Mutations in a nanobody designed against ribosomal RNA small subunit methyltransferase J

The target was ribosomal RNA small subunit methyltransferase J from Cellvibrionales, possibly a single domain of it: MQLAVTAADESHVPAAEALADALAIPYLGVTPEKFINQYPFILRRGDMLQLCATGRKAPGPVGVDFVSGAAAHRRKYGGGKGQQIAKAAGIRSGFYPRIVDATAGLGRDAFVLASLGSEVRMLERNPVVYALLEDGVRRLRQAAEMDRELGPIAERLVLEPRVDSAVAWLAAQEQESIPVIYLDPMFPSRDKSAKVKKEMVAFHEIVGSDEDADGLLEPACAACYYRTVVKRPRLAPDLNGQAPSLRFEGKSGRFDIYTRHGIPG

The starting nanobody, numbered sequentially along its chain, was: QVQLQESGGGLVQPGGSLRLSCAASGDLSNVRAEGWYRQSPGKQRELVATITSSGIIAHVYSVKGRFTISRENAKNAWYLQMNSLKPEDTGVYYCHAAFKKKGKSWGQGTQVTVSS

This is the structural model for those sequences.
């Protein structure tokens, strides 16, 4: 699949060229994404890095925006979304375990977990997704200098240097050294006919097939101290064919929980 | 008990090469993954490369294409071939073995210095 980098304007040219070099993909200059039809996708380097599908009816761009998300999430943290993921991860008053999100993607769940109070370390092996995520973390840290509510969240949200296998990274961790491991493996478990938002279609085209998701479970369960949490579509089979200890079902998905040690208290 | 000893560190100019070796003694049948970590001045220890018992390999991206982890099971040894070295590769390199069951093992570390 063809992917190239553009700069949004002249002030972003150096960053766009550096990105193209780092990803070993072409740099196309300062060009609006609407007019680059020879590439089905472009990375547009502006103030926010965005993955843009081209063409007349292309879906909207994909980027990581923790700053606007922080404002929206403040209103939502009294609702059910935060309660389900917190329960799955074992987060509660007085207990905020460190979490590794080994399949961070665009960082949406990791950001929620960090907003809830846990330190979250993110792994992402796909170089394009990693670039989007790195840009989002950078902008969050910049905004946090001027926003007291963002400071603690920015400190808790850490992007691990990119490695090319989450399975091997997890296998290298000392046994029971990570309080909670969070997995949201995407593509092999969810079939083609799923109703996918426009953003996810573009994302799937770039990401493609990823590392064997079933292979994540055993090393994650070995490395965790309290639990490994696996986010699944509601009807998906069990990861690696292994039944979880606990299951929390919601309307659009579920959390399968593989426990090792009990949460304190 | 598994004991680990690194060798092969030293001072090298930018663009140069070094080969680190980790010699292990003891029973490696319980090892889940062998690897290399490094600690740069003022920073935390970080993973550089690892190889699982089933042969799955990972490198941190900053060294991909320049460093290669390999393993010789018959010698209870694994290696880090480091090519095209850069000043930012300077640090103390530790070999590591992660176990399937409770246990861990670290070498004492070997200094790598990349300086013109």
């Amino acid at each position: 699949m063809q992917l190239a980098v553009t700069a949004a304007d002249e002030s972003h040219v150096p960053a766009a060229e550096a990105l193209a070099d780092a990803l070993a993909i072409p740099y196309l200059g300062v060009t609006p994404e609407k007019f680059i039809n020879q590439y089905p996708f472009i990375l547009r380097r502006g103030d926010m890095l965005q993955l843009c599908a081209t063409g007349r009816k292309a879906p909207g761009p994909v980027g990581v925006d923790f700053v606007s998300g922080a404002a929206a999430h403040r209103r939502k943290y009294g609702g059910g979304k935060g309660q389900q993921i917190a329960k799955a991860a074992g987060i509660r008053s007085g207990f905020y375990p460190r979490i590794v999100d080994a399949t961070a993607g665009l960082g949406r769940d990791a950001f929620v977990l960090a907003s809830l109070g846990s330190e979250v370390r993110m792994l992402e092996r796909n170089p394009v997704v990693y670039a989007l995520l790195e840009d989002g973390v950078r902008r969050l840290r910049q905004a946090a200098e001027m926003d007291r509510e963002l400071g603690p969240i920015a400190e808790r949200l850490v992007l691990e240097p990119r490695v090319d296998s989450a399975v091997a990274w997890l296998a290298a961790q000392e046994q029971e050294s990570i309080p909670v491991i969070y997995l949201d493996p995407m593509f092999p478990s969810r079939d083609k006919s799923a109703k996918v938002k426009k953003e996810m279609v573009a994302f799937h085209e770039i990401v493609g097939s990823d590392e064997d998701a079933d292979g994540l479970l055993e090393p994650a369960c070995a490395a965790c101290y309290y639990r490994t949490v696996v986010k699944r579509p509601r009807l998906a089979p069990d990861l690696n064919g292994q039944a979880p200890s606990l299951r929390f079902e919601g309307k659009s998905g579920r959390f399968d929980i593989y426990t090792r040690h009990g949460i304190p208290g | 008990q598994v004991q680990l000893q690194e060798s092969g560190g030293g001072l090298v100019q930018p663009g140069g090469s070094l080969r680190l070796s980790c010699a292990a003694s003891g029973d490696l049948s319980n090892v889940r993954a062998e690897g290399w970590y490094r600690q740069s001045p003022g920073k935390q220890r970080e993973l550089v490369a690892t190889i699982t018992s089933s042969g799955i390999i990972a490198h941190v991206y900053s060294v991909k294409g320049r460093f290669t982890i390999s393993r010789e099971n018959a010698k209870n040894a694994w290696y880090l071939q480091m090519n095209s070295l850069k000043p930012e590769d300077t640090g103390v390199y530790y070999c590591h073995a992660a176990f399937k069951k409770k246990g861990k093992s670290w070498g004492q570390g070997t200094q790598v210095t990349v300086s013109s």

Every structure and binding effect described here was computed, not measured.

1. The nanobody mutations T50→D and H96→A were together predicted to be strongly deleterious. T50, in CDR2, had rested against the target's helical A168 and A172, while H96, in CDR3, had grazed target A172 and E174. No reliable complex emerged. A carboxylate facing alanine methyl groups was plausibly costly, although the two mutations were not separated.

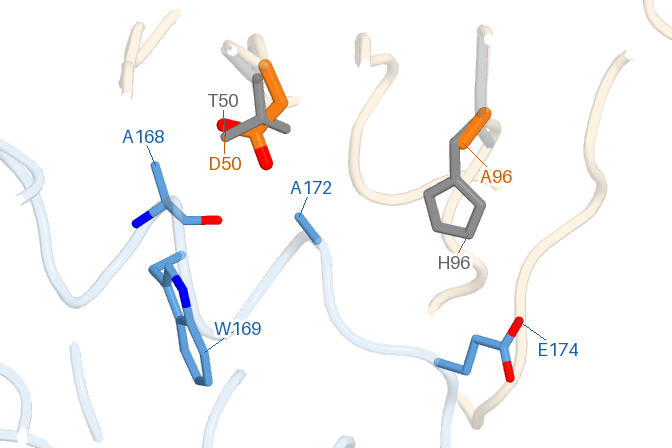
T50→D and H96→A, laid onto the earlier pose near target A168, W169, A172 and E174, with old side chains gray, new ones orange and target residues blue. Each close-up shows one of several predicted models, with close polar atoms joined by dashes; a bond that most other predictions lack is treated as absent in the text.

2. With T52→R in CDR2, predicted binding was much weaker. The threonine had packed against target A168, whereas the arginine variant could not be placed confidently. A long, charged side chain probably did not suit this close, nonpolar contact.

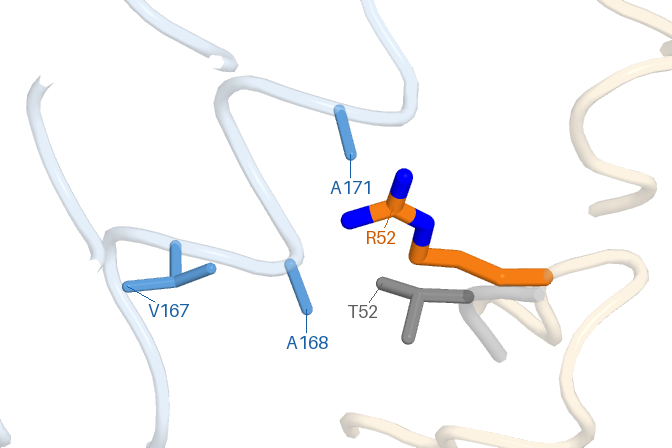
T52→R beside target V167, A168 and A171.

3. The candidate carrying I57→E in CDR2 and K101→G in CDR3 was predicted to bind better and became the working design. Position 57 remained peripheral, brushing target D164, S165 and A168. K101 had only skimmed target Q175, but G101 hydrogen-bonded to it through its backbone, replacing a bond from the nanobody's K102. Nanobody A33 also gained packing against target A172. Glycine may have let the loop settle differently, but neither mutation was tested alone.

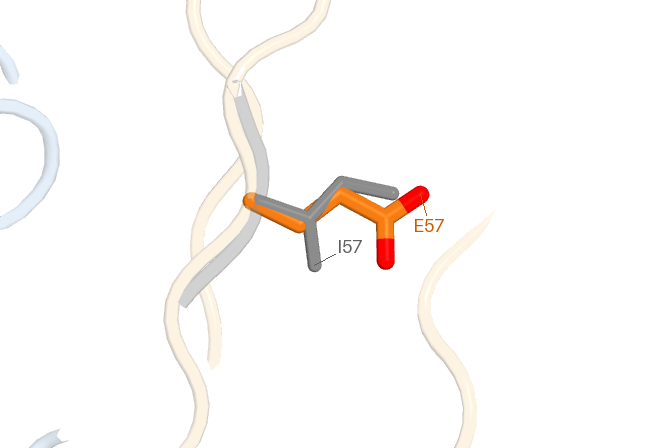
I57→E, with no target residue near enough to be drawn.

4. Combining R32→I in CDR1 with K102→R in CDR3 gave a far poorer predicted binder. R32 had packed against target A171 and formed a salt bridge with target E218; isoleucine scarcely reached the former and could not ion-pair with the latter. Position 102 exchanged a salt bridge to target E176 for a backbone hydrogen bond to target Q175. Nanobody A33 and V60 also lost some packing, so the cause could not be localized.

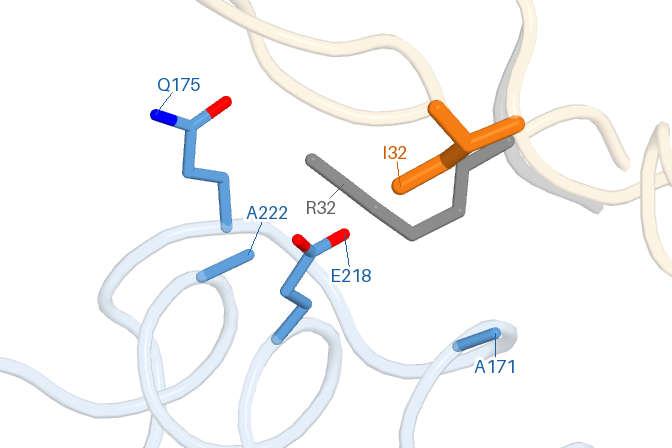
R32→I with target A171, Q175, E218 and A222.

5. R32→Q with K102→F was predicted to bind much worse. Both positive charges were removed, and with them the possibility of salt bridges to target E218 and E176. No dependable binding mode was found, and either substitution could have been responsible.

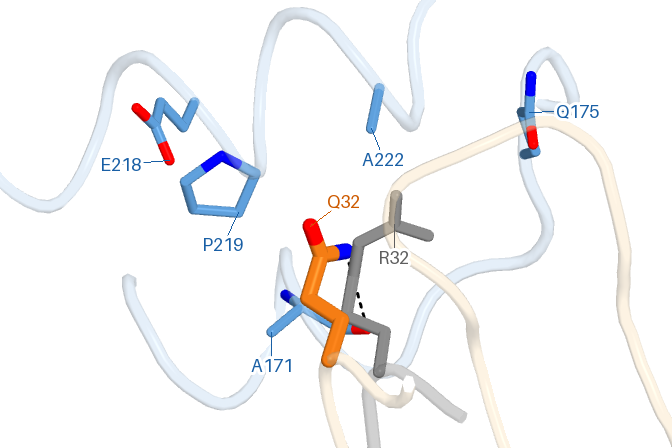
R32→Q with target A171, Q175, E218, P219 and A222.

6. A98→W in CDR3 was predicted to be highly deleterious. The alanine had sat directly against target A172, and with tryptophan the model found no convincing complex. The simplest inference was that the indole ring had no room against the helix.

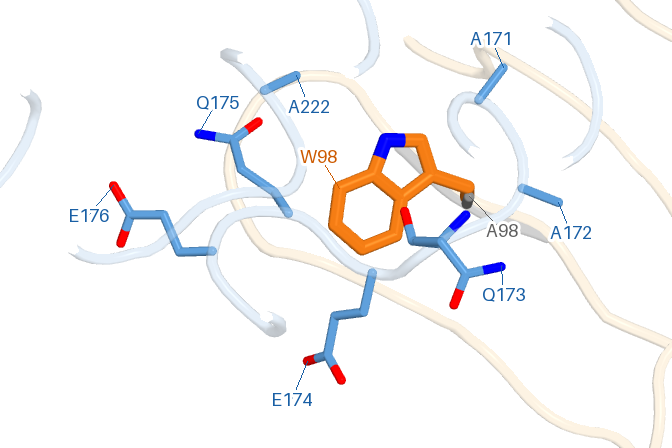
A98→W, laid onto the earlier pose, near target A171 through E176 and A222.

7. Predicted binding was far weaker after T50→F and K104→P. T50 had packed against target A168 and A172, and K104, in CDR3, had lain along target E174 and ion-paired with it. The variant's placement was uncertain. Phenylalanine may have crowded the helix, while proline removed a charge and constrained the loop.

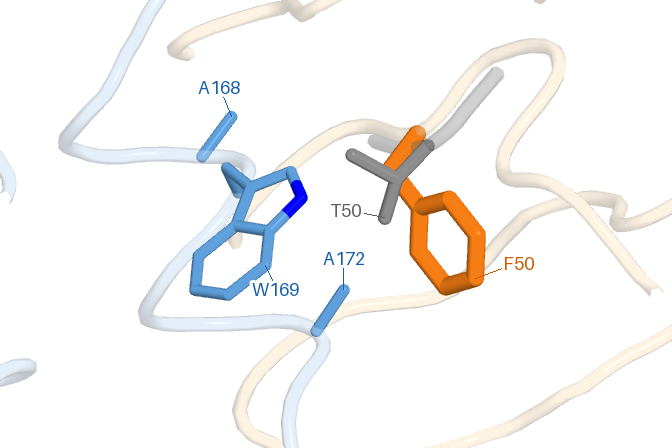
T50→F facing target A168, W169 and A172.

8. H59→K in CDR2 was predicted to be neutral and was not retained. Lysine kept a backbone hydrogen bond to target D164, although the main-chain pairing with that residue disappeared, as did contacts from nanobody V60 to target V163 and nanobody G101 to target Q175. The new charge formed no salt bridge, and the contacts did not explain why these losses were tolerated.

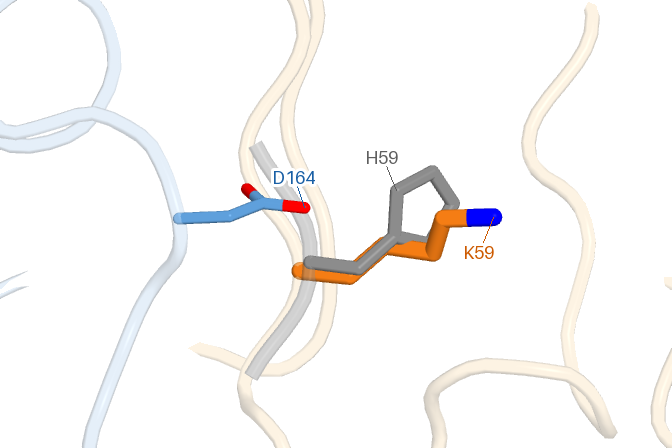
H59→K next to target D164.

9. The pair H59→D and H96→N made a much poorer predicted binder. H59 had been hydrogen-bonded to target D164 through its backbone, and H96 to the backbone of target A172; the variant had no trustworthy pose. Because lysine was tolerated at 59, repulsion between the aspartates was plausible, but so was a cost from losing H96.

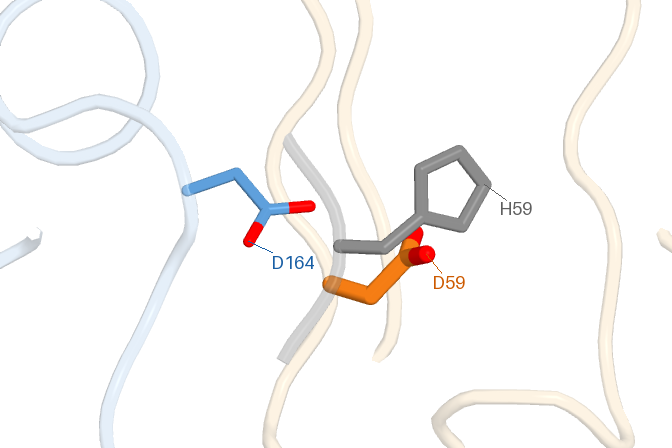
H59→D next to target D164.

10. E34→Q in CDR1 with K100→Y in CDR3 was predicted to be beneficial, and both mutations entered the working design. Neither residue at 34 touched the target consistently. K100 had grazed target Q175, and tyrosine also brushed target E218, while nanobody R32 lost its salt bridge to E218. These contacts did not account for the gain, though removing a negative charge may have suited this acidic target surface.

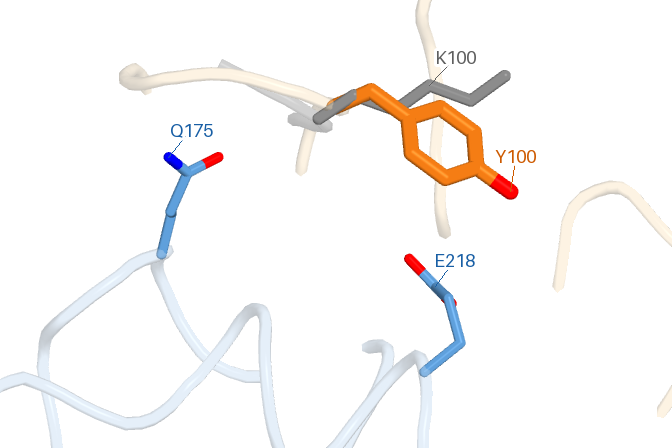
K100→Y near target Q175 and E218.

11. With A58→P in CDR2 and Y100→E, the nanobody was predicted to bind far worse. A58 had packed against target S165, and Y100 had lain near target Q175 and E218. No reliable complex was obtained. Proline could have distorted the backbone beside nanobody H59, and glutamate could have been repelled by target E218.

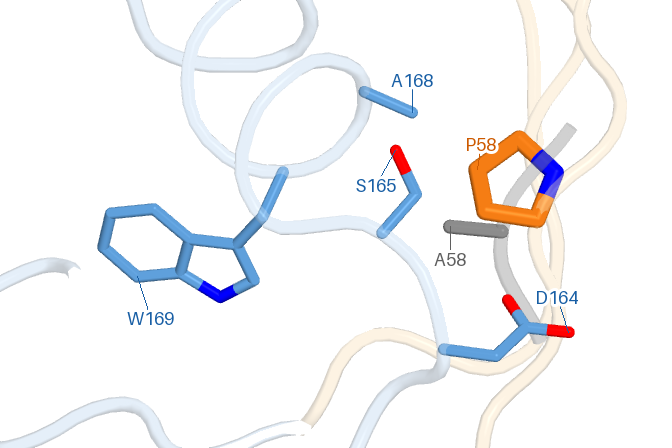
A58→P near target D164, S165, A168 and W169.

12. Predicted binding was weaker with T52→I and A98→S. Isoleucine extended the packing from target A168 to A171, and serine added a hydrogen bond to that residue's backbone while staying against target A172. Salt bridges also formed from nanobody R32 to target E218 and nanobody K104 to target E174. Nanobody A33, however, lost its packing against target A171, suggesting that the larger side chains disturbed a close fit.

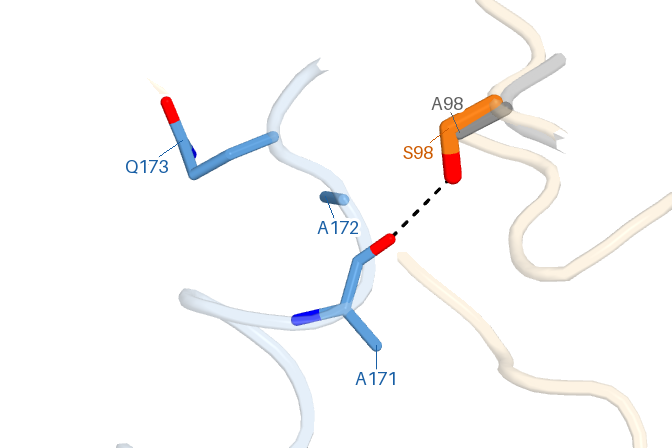
A98→S beside target A171, A172 and Q173.

13. T52→I paired with K104→R was a poorer predicted binder. Where lysine had packed against target E174, arginine also reached target Q173 and hydrogen-bonded to the backbone of target A172. Nanobody R32 regained its salt bridge to target E218. Again I52 contacted target A171 and nanobody A33 lost that contact, which implicated the shared isoleucine without isolating it.

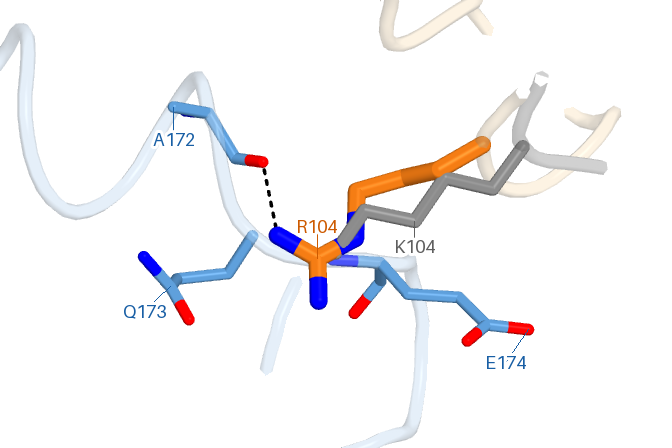
K104→R with target A172, Q173 and E174.

14. E57→G and Y100→R were jointly predicted to be deleterious. Glycine lost a light contact with target D164, and nanobody H59 lost its main-chain pairing with that residue, perhaps because CDR2 became more flexible. Arginine, like tyrosine, only skimmed target Q175 and E218, forming no ion pair. A salt bridge regained between nanobody K104 and target E174 did not compensate.

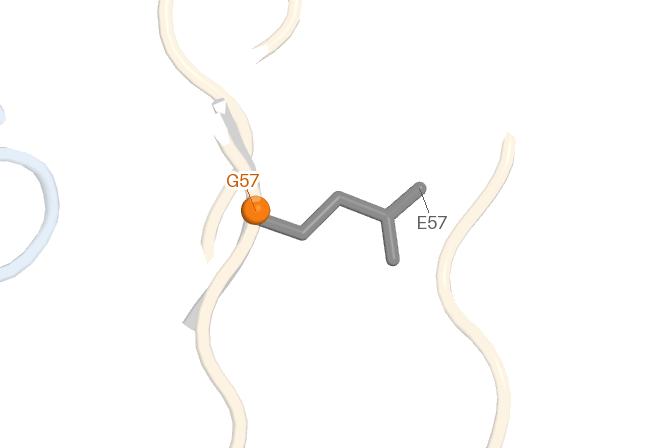
E57→G, with no target residue near enough to be drawn.

15. G103→P in CDR3 made predicted binding stronger and was carried forward. Glycine had made no lasting contact, and proline only grazed target E174, but nearby residues engaged more closely. Nanobody Y100 now packed against and hydrogen-bonded to target E218, and the backbone of nanobody K104 bonded to target E174, although nanobody R32 stopped packing against target A171. Proline probably held the loop in a favorable conformation.

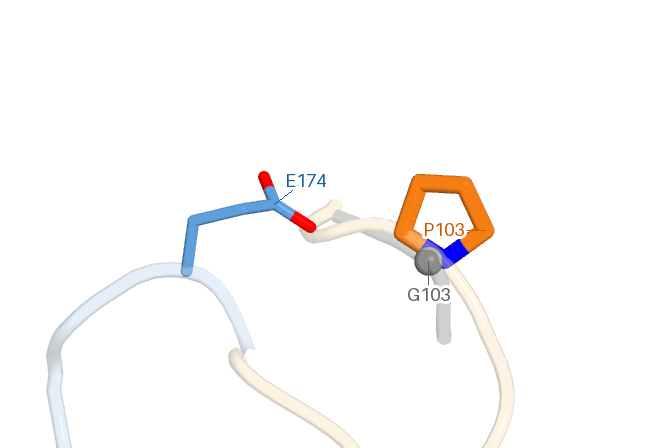
G103→P near target E174.

16. The K104→H candidate was predicted to bind much worse. Lysine had hydrogen-bonded to the backbone of target A172 and, through its own backbone, to target E174. Histidine kept the packing against E174 but lost both bonds, instead contacting target Q173 and bonding to its backbone. Nanobody Y37 lost its hydrogen bond to target Q173, while nanobody R32 regained packing against target A171. The shorter, rigid ring apparently could not reproduce lysine's reach.

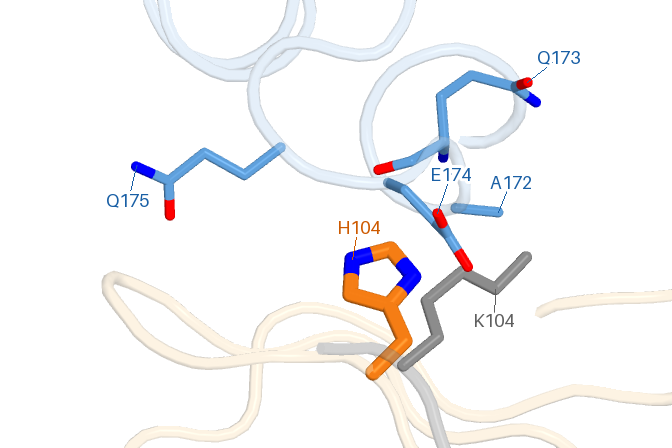
K104→H with target A172, Q173, E174 and Q175.

The best design was candidate 15, which carried E34→Q, I57→E, K100→Y, K101→G and G103→P. It had a confidently modelled interface and was predicted to bind far better than the starting nanobody.

Its sequence was: QVQLQESGGGLVQPGGSLRLSCAASGDLSNVRAQGWYRQSPGKQRELVATITSSGIEAHVYSVKGRFTISRENAKNAWYLQMNSLKPEDTGVYYCHAAFYGKPKSWGQGTQVTVSS

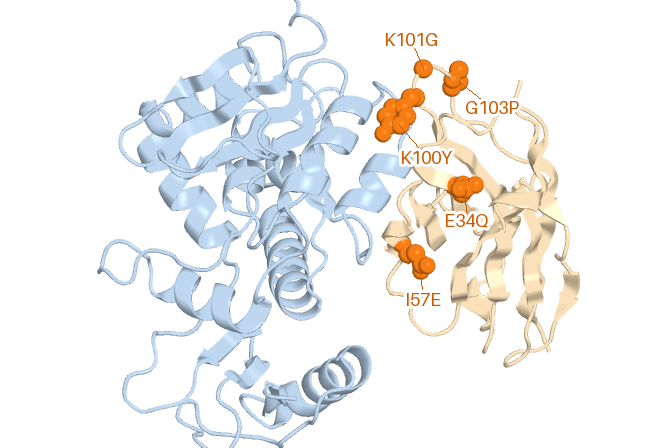
The final complex, with the target pale blue, the nanobody pale orange and side chains differing from the start as orange spheres.

The predictions favored compact side chains against the target's helical A168, A171 and A172, supplied by nanobody A33, T50, T52 and A98. Nanobody H96 also packed there, L47 covered target W169, and R32 bonded to the neighboring target backbone. The target loop from P161 to S165 was held by packing from nanobody A58, V60 and Y61, backbone hydrogen bonds from H59 and Y61, and a salt bridge from K64 to target D164. Target Q173, E174, Q175 and E218 took polar contacts from nanobody Y37, K104, G101 and Y100, respectively, with P103 probably steadying CDR3.

The predictions argued against arginine at nanobody position 52, tryptophan at 98 and histidine at 104. Less certainly, since these mutations came in pairs, they disfavored isoleucine at 52, bulk or charge at 50, proline at 58, acidic residues at 59 or 100, and replacing R32 or H96. Additional salt bridges did not reliably improve predicted binding, and preserving the close fit against the target helix appeared to matter more.